# A nanobody against a DUF982 protein from Mesorhizobium alhagi

The surface covered by this nanobody (VHH) ran along a helix of the target, around the loop that followed it, and onto the next helix. The target, a DUF982 domain-containing protein from Mesorhizobium alhagi, presented small alanines there among charged and polar side chains. Every structure and binding outcome below was computed, and none was measured.

Target sequence: MATLEDRPFDQGVCVHGLRAGDVCNISSAREAAEWLVYEWPAETKNSDKARDARQACLAALEGAGETEDARLAFRAAAKEAGIFIGDVDRVPARDMKRKR

Starting nanobody: EVQLVESGGGQVETGGSLRLSCQASGSTSSINYMAWFRQRPGKEREFVATIFFGTGFKTYGSSVKGRFTISRDNAKSTVYLQMNSLKPEDTAVYYCYAKQGLVESWGQGTQVTVSS

Predicted complex (target, then binder):
């Protein structure tokens, strides 16, 4: 299988999880893609914006797209889905990072 | 599994336009996306534009966004790159690229030269 290097976002996108109280700072194209596949609200999972976000993240991971386009597409899909909380400036602290 | 043939390269003055074409042939039914890359003199090959065959989603490199447009022939596995407002910095060999699952295919490249 091809190995894909992650693509960190310059700004994180903070979103609600499916469980009440869950919050995650999505800080890379890989994390965004995983959230879009596994943690997305059913009502918007197949929307155009959700599909565009998945494709933008894939393109960025494969070097055939800009990482900022993936971030913006994820952010727009999160707003449509009602889970967007806010942007997070580039985070140097390890305890703000939840996963790659 | 696919063969890619670029055309439409050439020389143009600053501010001009060119349209590149890339025709895919062979086993084209499984193409996930096609893209354009370029290699400027003395630089590494860089991403220019991608179009996904499923939804038609498009993405662009930051240096060309707003000036270049990628598009696809609905009936054929042919992709175009419309390049407007060309600058000397756009001078490069432009390569067509196709992704089919794990399989990558590259064209031989076409030269674009933008004179001052």
């Amino acid at each position: 299988m091809a190995t894909l290097e992650d693509r960190p976002f310059d700004q994180g996108v903070c979103v609600h999880g499916l469980r009440a109280g869950d919050v995650c700072n999505i800080s890379s194209a890989r994390e965004a893609a995983e959230w879009l596949v596994y943690e997305w609200p059913a009502e918007t999972k197949n929307s155009d914006k959700a599909r565009d976000a998945r494709q933008a993240c894939l393109a960025a991971l494969e070097g055939a797209g800009e990482t900022e386009d993936a971030r913006l597409a994820f952010r727009a899909a999160a707003k449509e889905a009602g889970i967007f909380i806010g942007d997070v400036d580039r985070v140097p602290a390890r305890d703000m990072k939840r996963k790659r | 599994e696919v063969q890619l043939v670029e055309s439409g390269g050439g020389q143009v003055e600053t501010g001009g336009s060119l349209r590149l074409s890339c025709q895919a042939s062979g086993s084209t039914s499984s193409i996930n996306y096609m893209a354009w890359f370029r290699q400027r003199p003395g630089k590494e090959r860089e991403f220019v534009a991608t179009i996904f065959f499923g939804t038609g989603f498009k993405t662009y490199g930051s240096s060309v966004k707003g000036r270049f447009t990628i598009s696809r022939d609905n009936a054929k596995s042919t992709v175009y790159l419309q390049m407007n407002s060309l600058k000397p910095e756009d001078t490069a060999v432009y390569y067509c690229y196709a992704k089919q699952g794990l399989v990558e295919s590259w064209g031989q490249g076409t030269q674009v030269t933008v004179s001052s």

Residues are numbered sequentially along each chain, with no antibody numbering scheme. In the starting model, the binder's Tyr33, Phe37, Phe47 and Thr50 gathered around target Ala64, while its Phe52 and Phe57 lay against the first of the two helices. Each variant was made from the best design so far, called the current lead, and compared with it.

## CDR1 and CDR2 along the helix

Variant Y33W/F52L had far lower predicted affinity than the starting design. The binder's Tyr33 had hydrogen-bonded to target Glu62 and rested on Ala64, while its Phe52 had covered Gln55 and Ala59. The variant could not be placed reliably on the target. Tryptophan adds bulk and lacks the hydroxyl, and leucine gives up a flat ring, so either mutation could have spoiled the fit.

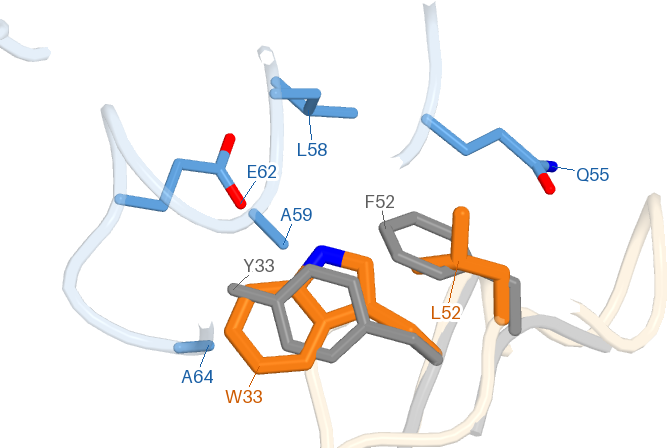
Y33W and F52L laid onto the earlier pose near Gln55, Ala59, Glu62 and Ala64, with old side chains gray, new ones orange and target residues blue. Each close-up shows one of several predicted models, with close polar atoms joined by dashes; the text counts only contacts that most of the models share.

F53Y with F57L was predicted to favor complex formation, and this variant became the current lead. Binder Phe53 had made no consistent contact, whereas Tyr53 formed a backbone hydrogen bond with target Arg51. Leu57 kept the old phenylalanine's contact with target Asp52 but left Ala56, which binder Phe52 picked up. The binder's Asn32 and Tyr33 also gained contacts with Gln55 and Ala59, respectively, while its Lys65 lost a salt bridge to Asp69. The loops appeared to have settled differently on the helix, and neither mutation could be credited alone.

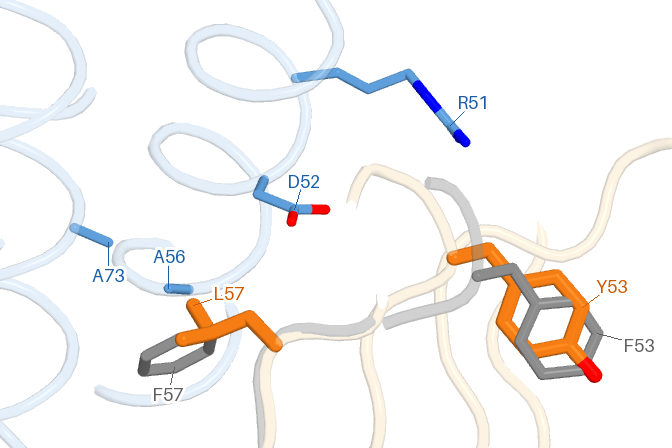
F53Y and F57L near target Arg51, Asp52, Ala56 and Ala73, with the old binder laid onto the new pose.

N32S was expected to weaken binding. Binder Asn32 had rested against target Gln55, which the shorter serine only grazed. Farther away, binder Thr59 lost its hydrogen bonds to Asp69 and the Glu66 backbone, although binder Ser62 gained a backbone hydrogen bond with Glu66. Serine was probably too short to support this side of the interface.

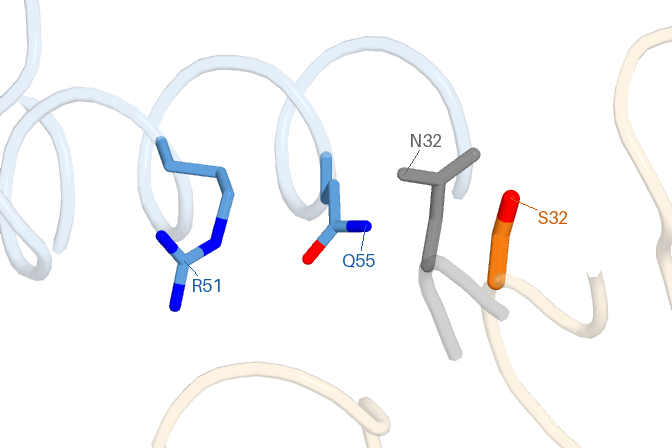
N32S beside target Arg51 and Gln55.

Variant G54K showed a large drop in predicted affinity. Binder Gly54 had made a backbone hydrogen bond to target Asp52, and with lysine there, no dependable complex emerged. A positive charge might seem suited to the nearby aspartates, but the long side chain may have lacked room or been repelled by target Arg51.

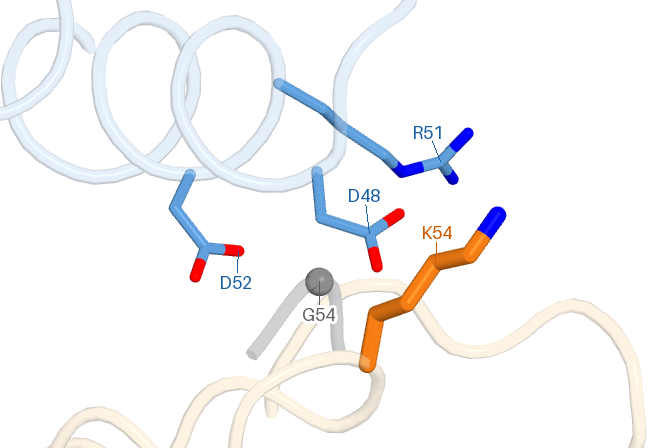
G54K near target Asp48, Arg51 and Asp52.

N32L with Y53L strongly disfavored complex formation in the model. The binder's Asn32 had touched target Gln55 and its Tyr53 had bonded through the backbone to Arg51, but the double mutant had no well-defined position. Two hydrophobic side chains plausibly suited this polar stretch poorly, though their effects could not be separated.

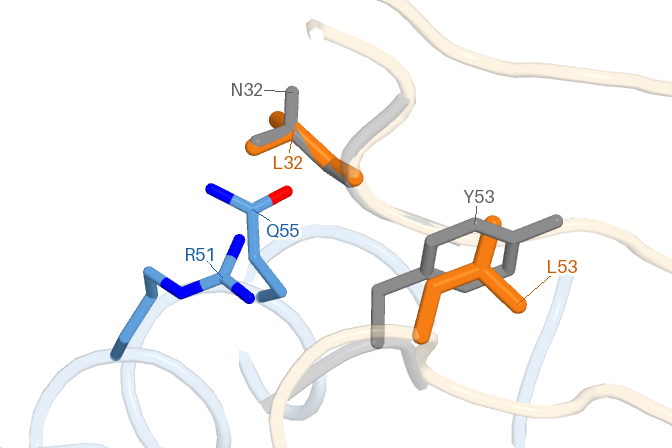
N32L and Y53L laid onto the earlier pose beside target Arg51 and Gln55.

## The CDR2 flank and the alanine patch

K58T was expected to strengthen binding and was carried into the current lead. Binder Lys58 had no regular partner on the target, and Thr58 only brushed Asp69, so the contacts did not explain the gain. Threonine favors beta strands and may have steadied this part of the nanobody.

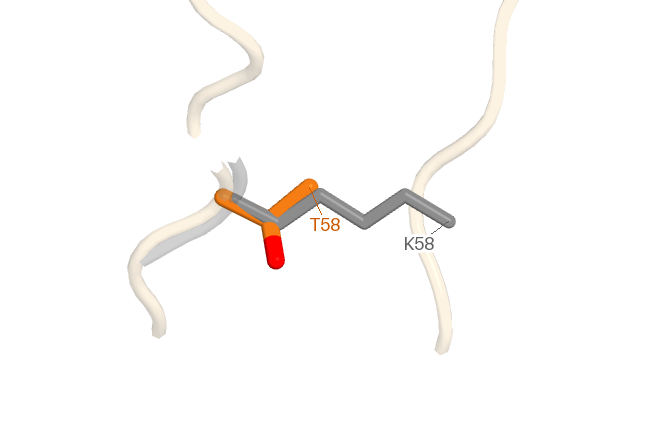
K58T, with no target residue close enough to be drawn.

Variant Y33F/T50D fell far below the current lead in predicted affinity. Binder Tyr33 had covered target Ala59 and Ala64 and hydrogen-bonded to Glu62, while binder Thr50 had bonded to the Ala64 backbone. The variant's placement was uncertain. Both hydroxyls were gone, and aspartate would have put a charge against a small nonpolar patch, so either mutation could have been responsible.

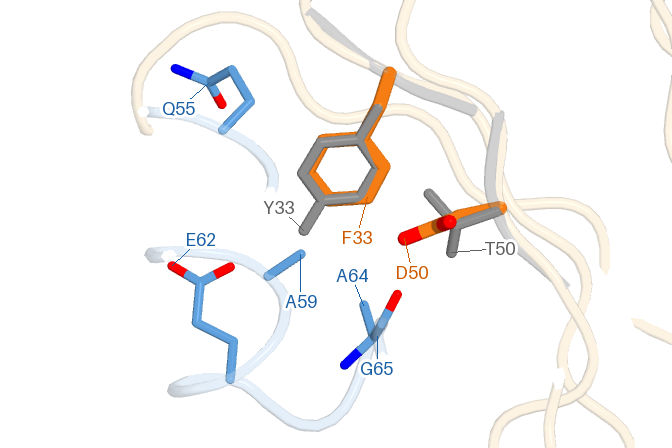
Y33F and T50D laid onto the earlier pose near target Gln55, Ala59, Glu62, Ala64 and Gly65.

F52W was predicted to disfavor complex formation heavily. Binder Phe52 had lain across target Gln55, Ala56 and Ala59, whereas the tryptophan variant found no convincing binding position. Alanines leave a shallow surface on a helix that suits a flat ring, and the larger indole probably did not fit the available space.

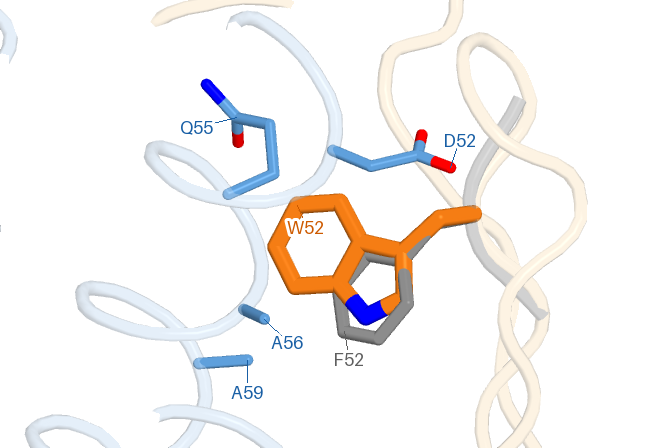
F52W laid onto the earlier pose against target Asp52, Gln55, Ala56 and Ala59.

## Polar contacts on the helix

N32D was expected to tighten binding, and it joined the current lead. Binder Asp32 lay against target Gln55 just as asparagine had, so the contacts offered no explanation. Aspartate keeps nearly the same shape, and its charge may have complemented nearby target Arg51, although no salt bridge was seen.

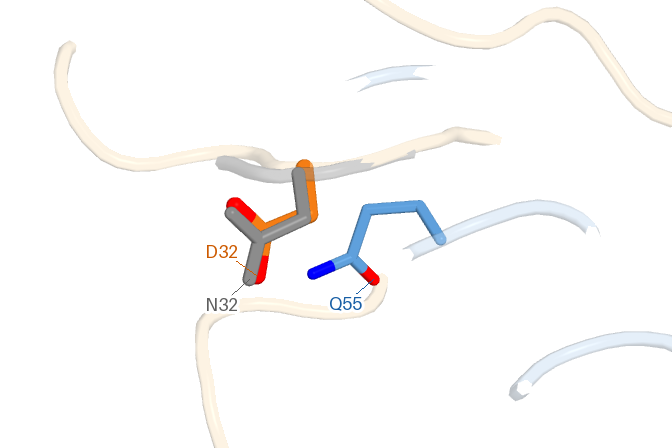
N32D beside target Gln55.

Variant T55N had much lower predicted affinity. In the current lead, binder Thr55 had nestled against target Asp48, Lys49 and Asp52, hydrogen-bonding to Asp52 through both backbone and side chain. With asparagine, the complex could not be modelled with confidence. An amide can also donate hydrogen bonds, but it reaches farther and lacks threonine's methyl group, which suggested that precise geometry mattered here.

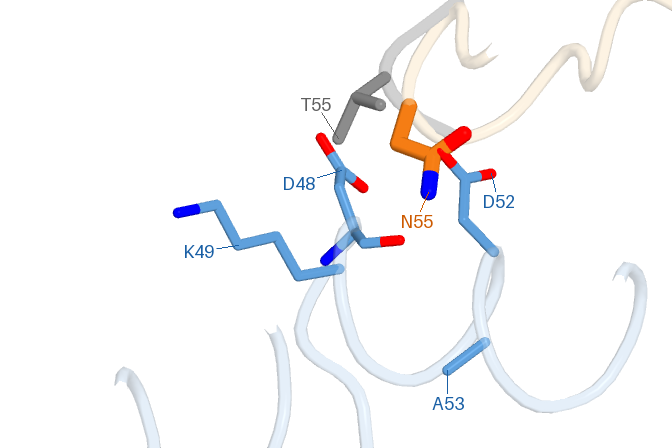
T55N laid onto the earlier pose near target Asp48, Lys49, Asp52 and Ala53.

K99F strongly disfavored the computed complex. Lys99, in the binder's CDR3, had formed a salt bridge with target Glu62. Phenylalanine still touched Glu62 and also reached Leu58, but this packing apparently could not make up for leaving the carboxylate without its positive partner.

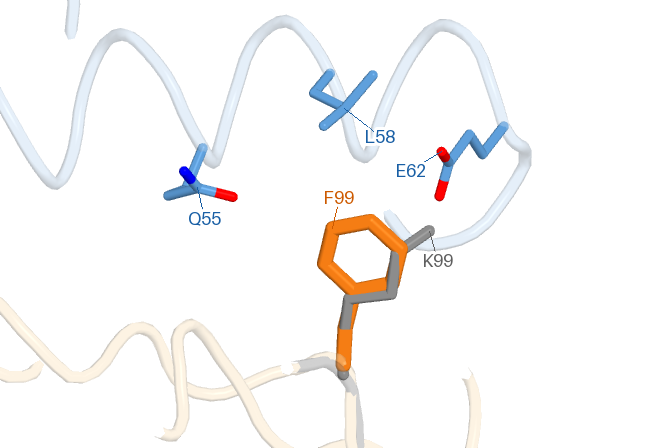
K99F near target Gln55, Leu58 and Glu62.

D32S was expected to weaken binding greatly. Binder Ser32 hardly reached target Gln55, where aspartate had made steady contact, and binder Thr55 lost touch with Lys49. This echoed N32S and again suggested that serine was too short.

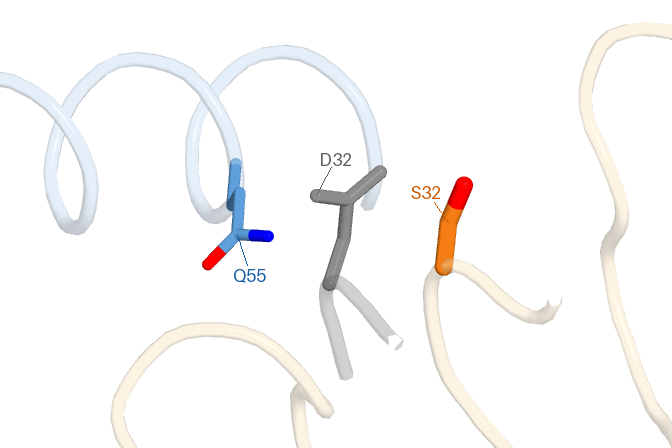
D32S beside target Gln55.

## The loop tips and the rim of the site

Variant D32Y/T50S had sharply reduced predicted affinity. The binder's Asp32 had contacted target Gln55 and its Thr50 had bonded to the Ala64 backbone, but no trustworthy arrangement was found for the variant. Tyrosine may have crowded Gln55, or serine, lacking threonine's methyl group, may have held its hydroxyl less firmly in place.

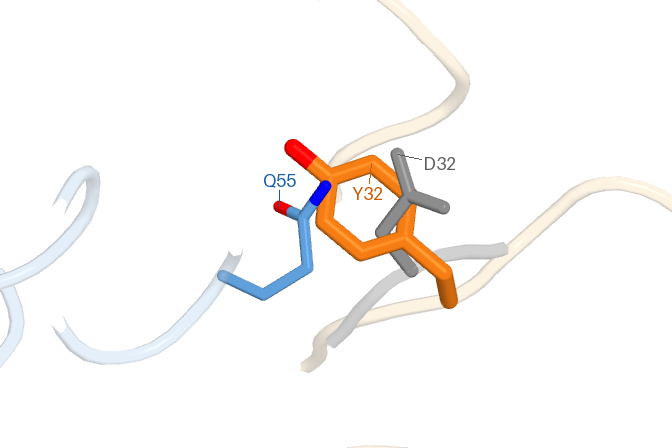
D32Y laid onto the earlier pose beside target Gln55.

G54A was predicted to leave complex formation about the same, so the current lead kept glycine. Binder Ala54 preserved the backbone hydrogen bond to target Asp52 and added packing against Asp48 and Asp52. Meanwhile, binder Phe52 gained contact with Asp52 and Leu57 lost it. Taken with G54K, this suggested that the position tolerated a methyl group but not a long, charged side chain.

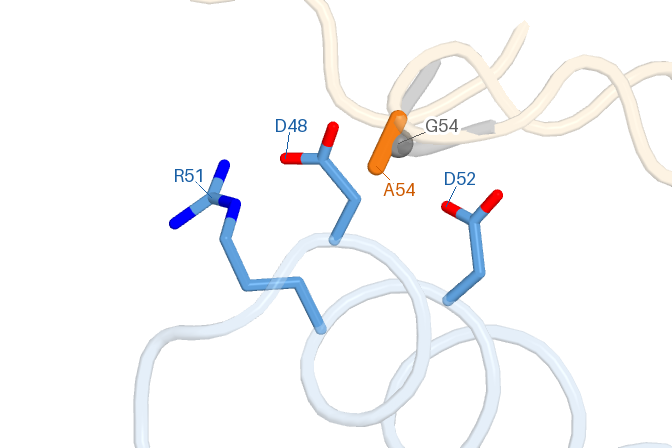
G54A near target Asp48, Arg51 and Asp52.

D32L was expected to make binding far weaker. Binder Leu32 still lay against target Gln55, so the contacts did not account for the loss. Leucine resembles aspartate in branching but is nonpolar, which implied that the position needed polarity as well as reach.

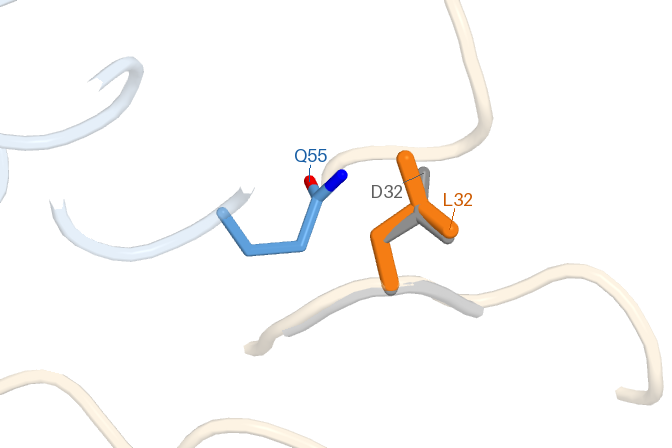
D32L beside target Gln55.

Variant L57M/E104K had higher predicted affinity and became the current lead. Binder Leu57 had touched target Asp52, whereas the longer, more flexible methionine lay against Asp69 and Ala73 on the next helix. Binder Glu104 had made no lasting contact, and Lys104 only skimmed target Glu62. The new packing could have helped, as could the charge reversal near an acidic residue, but neither mutation was tested alone.

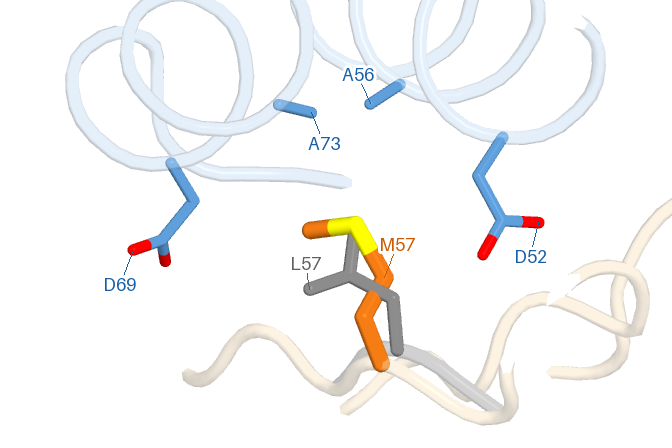
L57M among target Asp52, Ala56, Asp69 and Ala73.

## The whole interface

The L57M/E104K variant was the best design overall. It differed from the start by N32D, F53Y, F57M, K58T and E104K, and it was predicted to bind far better, with a confidently modelled interface.

Final nanobody: EVQLVESGGGQVETGGSLRLSCQASGSTSSIDYMAWFRQRPGKEREFVATIFYGTGMTTYGSSVKGRFTISRDNAKSTVYLQMNSLKPEDTAVYYCYAKQGLVKSWGQGTQVTVSS

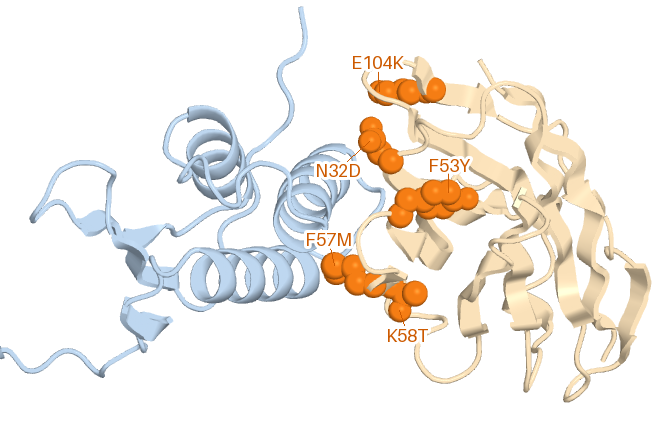
The final complex, with the target pale blue, the binder pale orange and side chains that differ from the start shown as orange spheres.

## What the target wants from a binder

The predictions favored close-fitting aromatic rings over the target's alanines. Binder Phe52 covered Ala56 and Ala59, Tyr33 spanned Ala59 and Ala64, and framework Phe37 and Phe47, which were never varied, also met Ala64. Along the loop and the next helix, binder Thr50 hydrogen-bonded to the Ala64 backbone, and Thr59 to Asp69 and the Glu66 backbone.

Around that patch, the models preferred specific polar partners: binder Lys99 for target Glu62, Thr55 and a glycine or alanine at 54 for Asp52, and aspartate at 32, ahead of asparagine, for Gln55. Thr58 helped without a clear contact. Tyr53, Met57 and Lys104 were favored only as parts of double mutations.

The predictions argued against tryptophan at binder position 52, lysine at 54, asparagine at 55, serine or leucine at 32, and trading the salt bridge at 99 for aromatic packing. Every variant that altered Tyr33 or Thr50 also fared far worse, though always with a second mutation, so the results favored keeping both without showing that either was essential.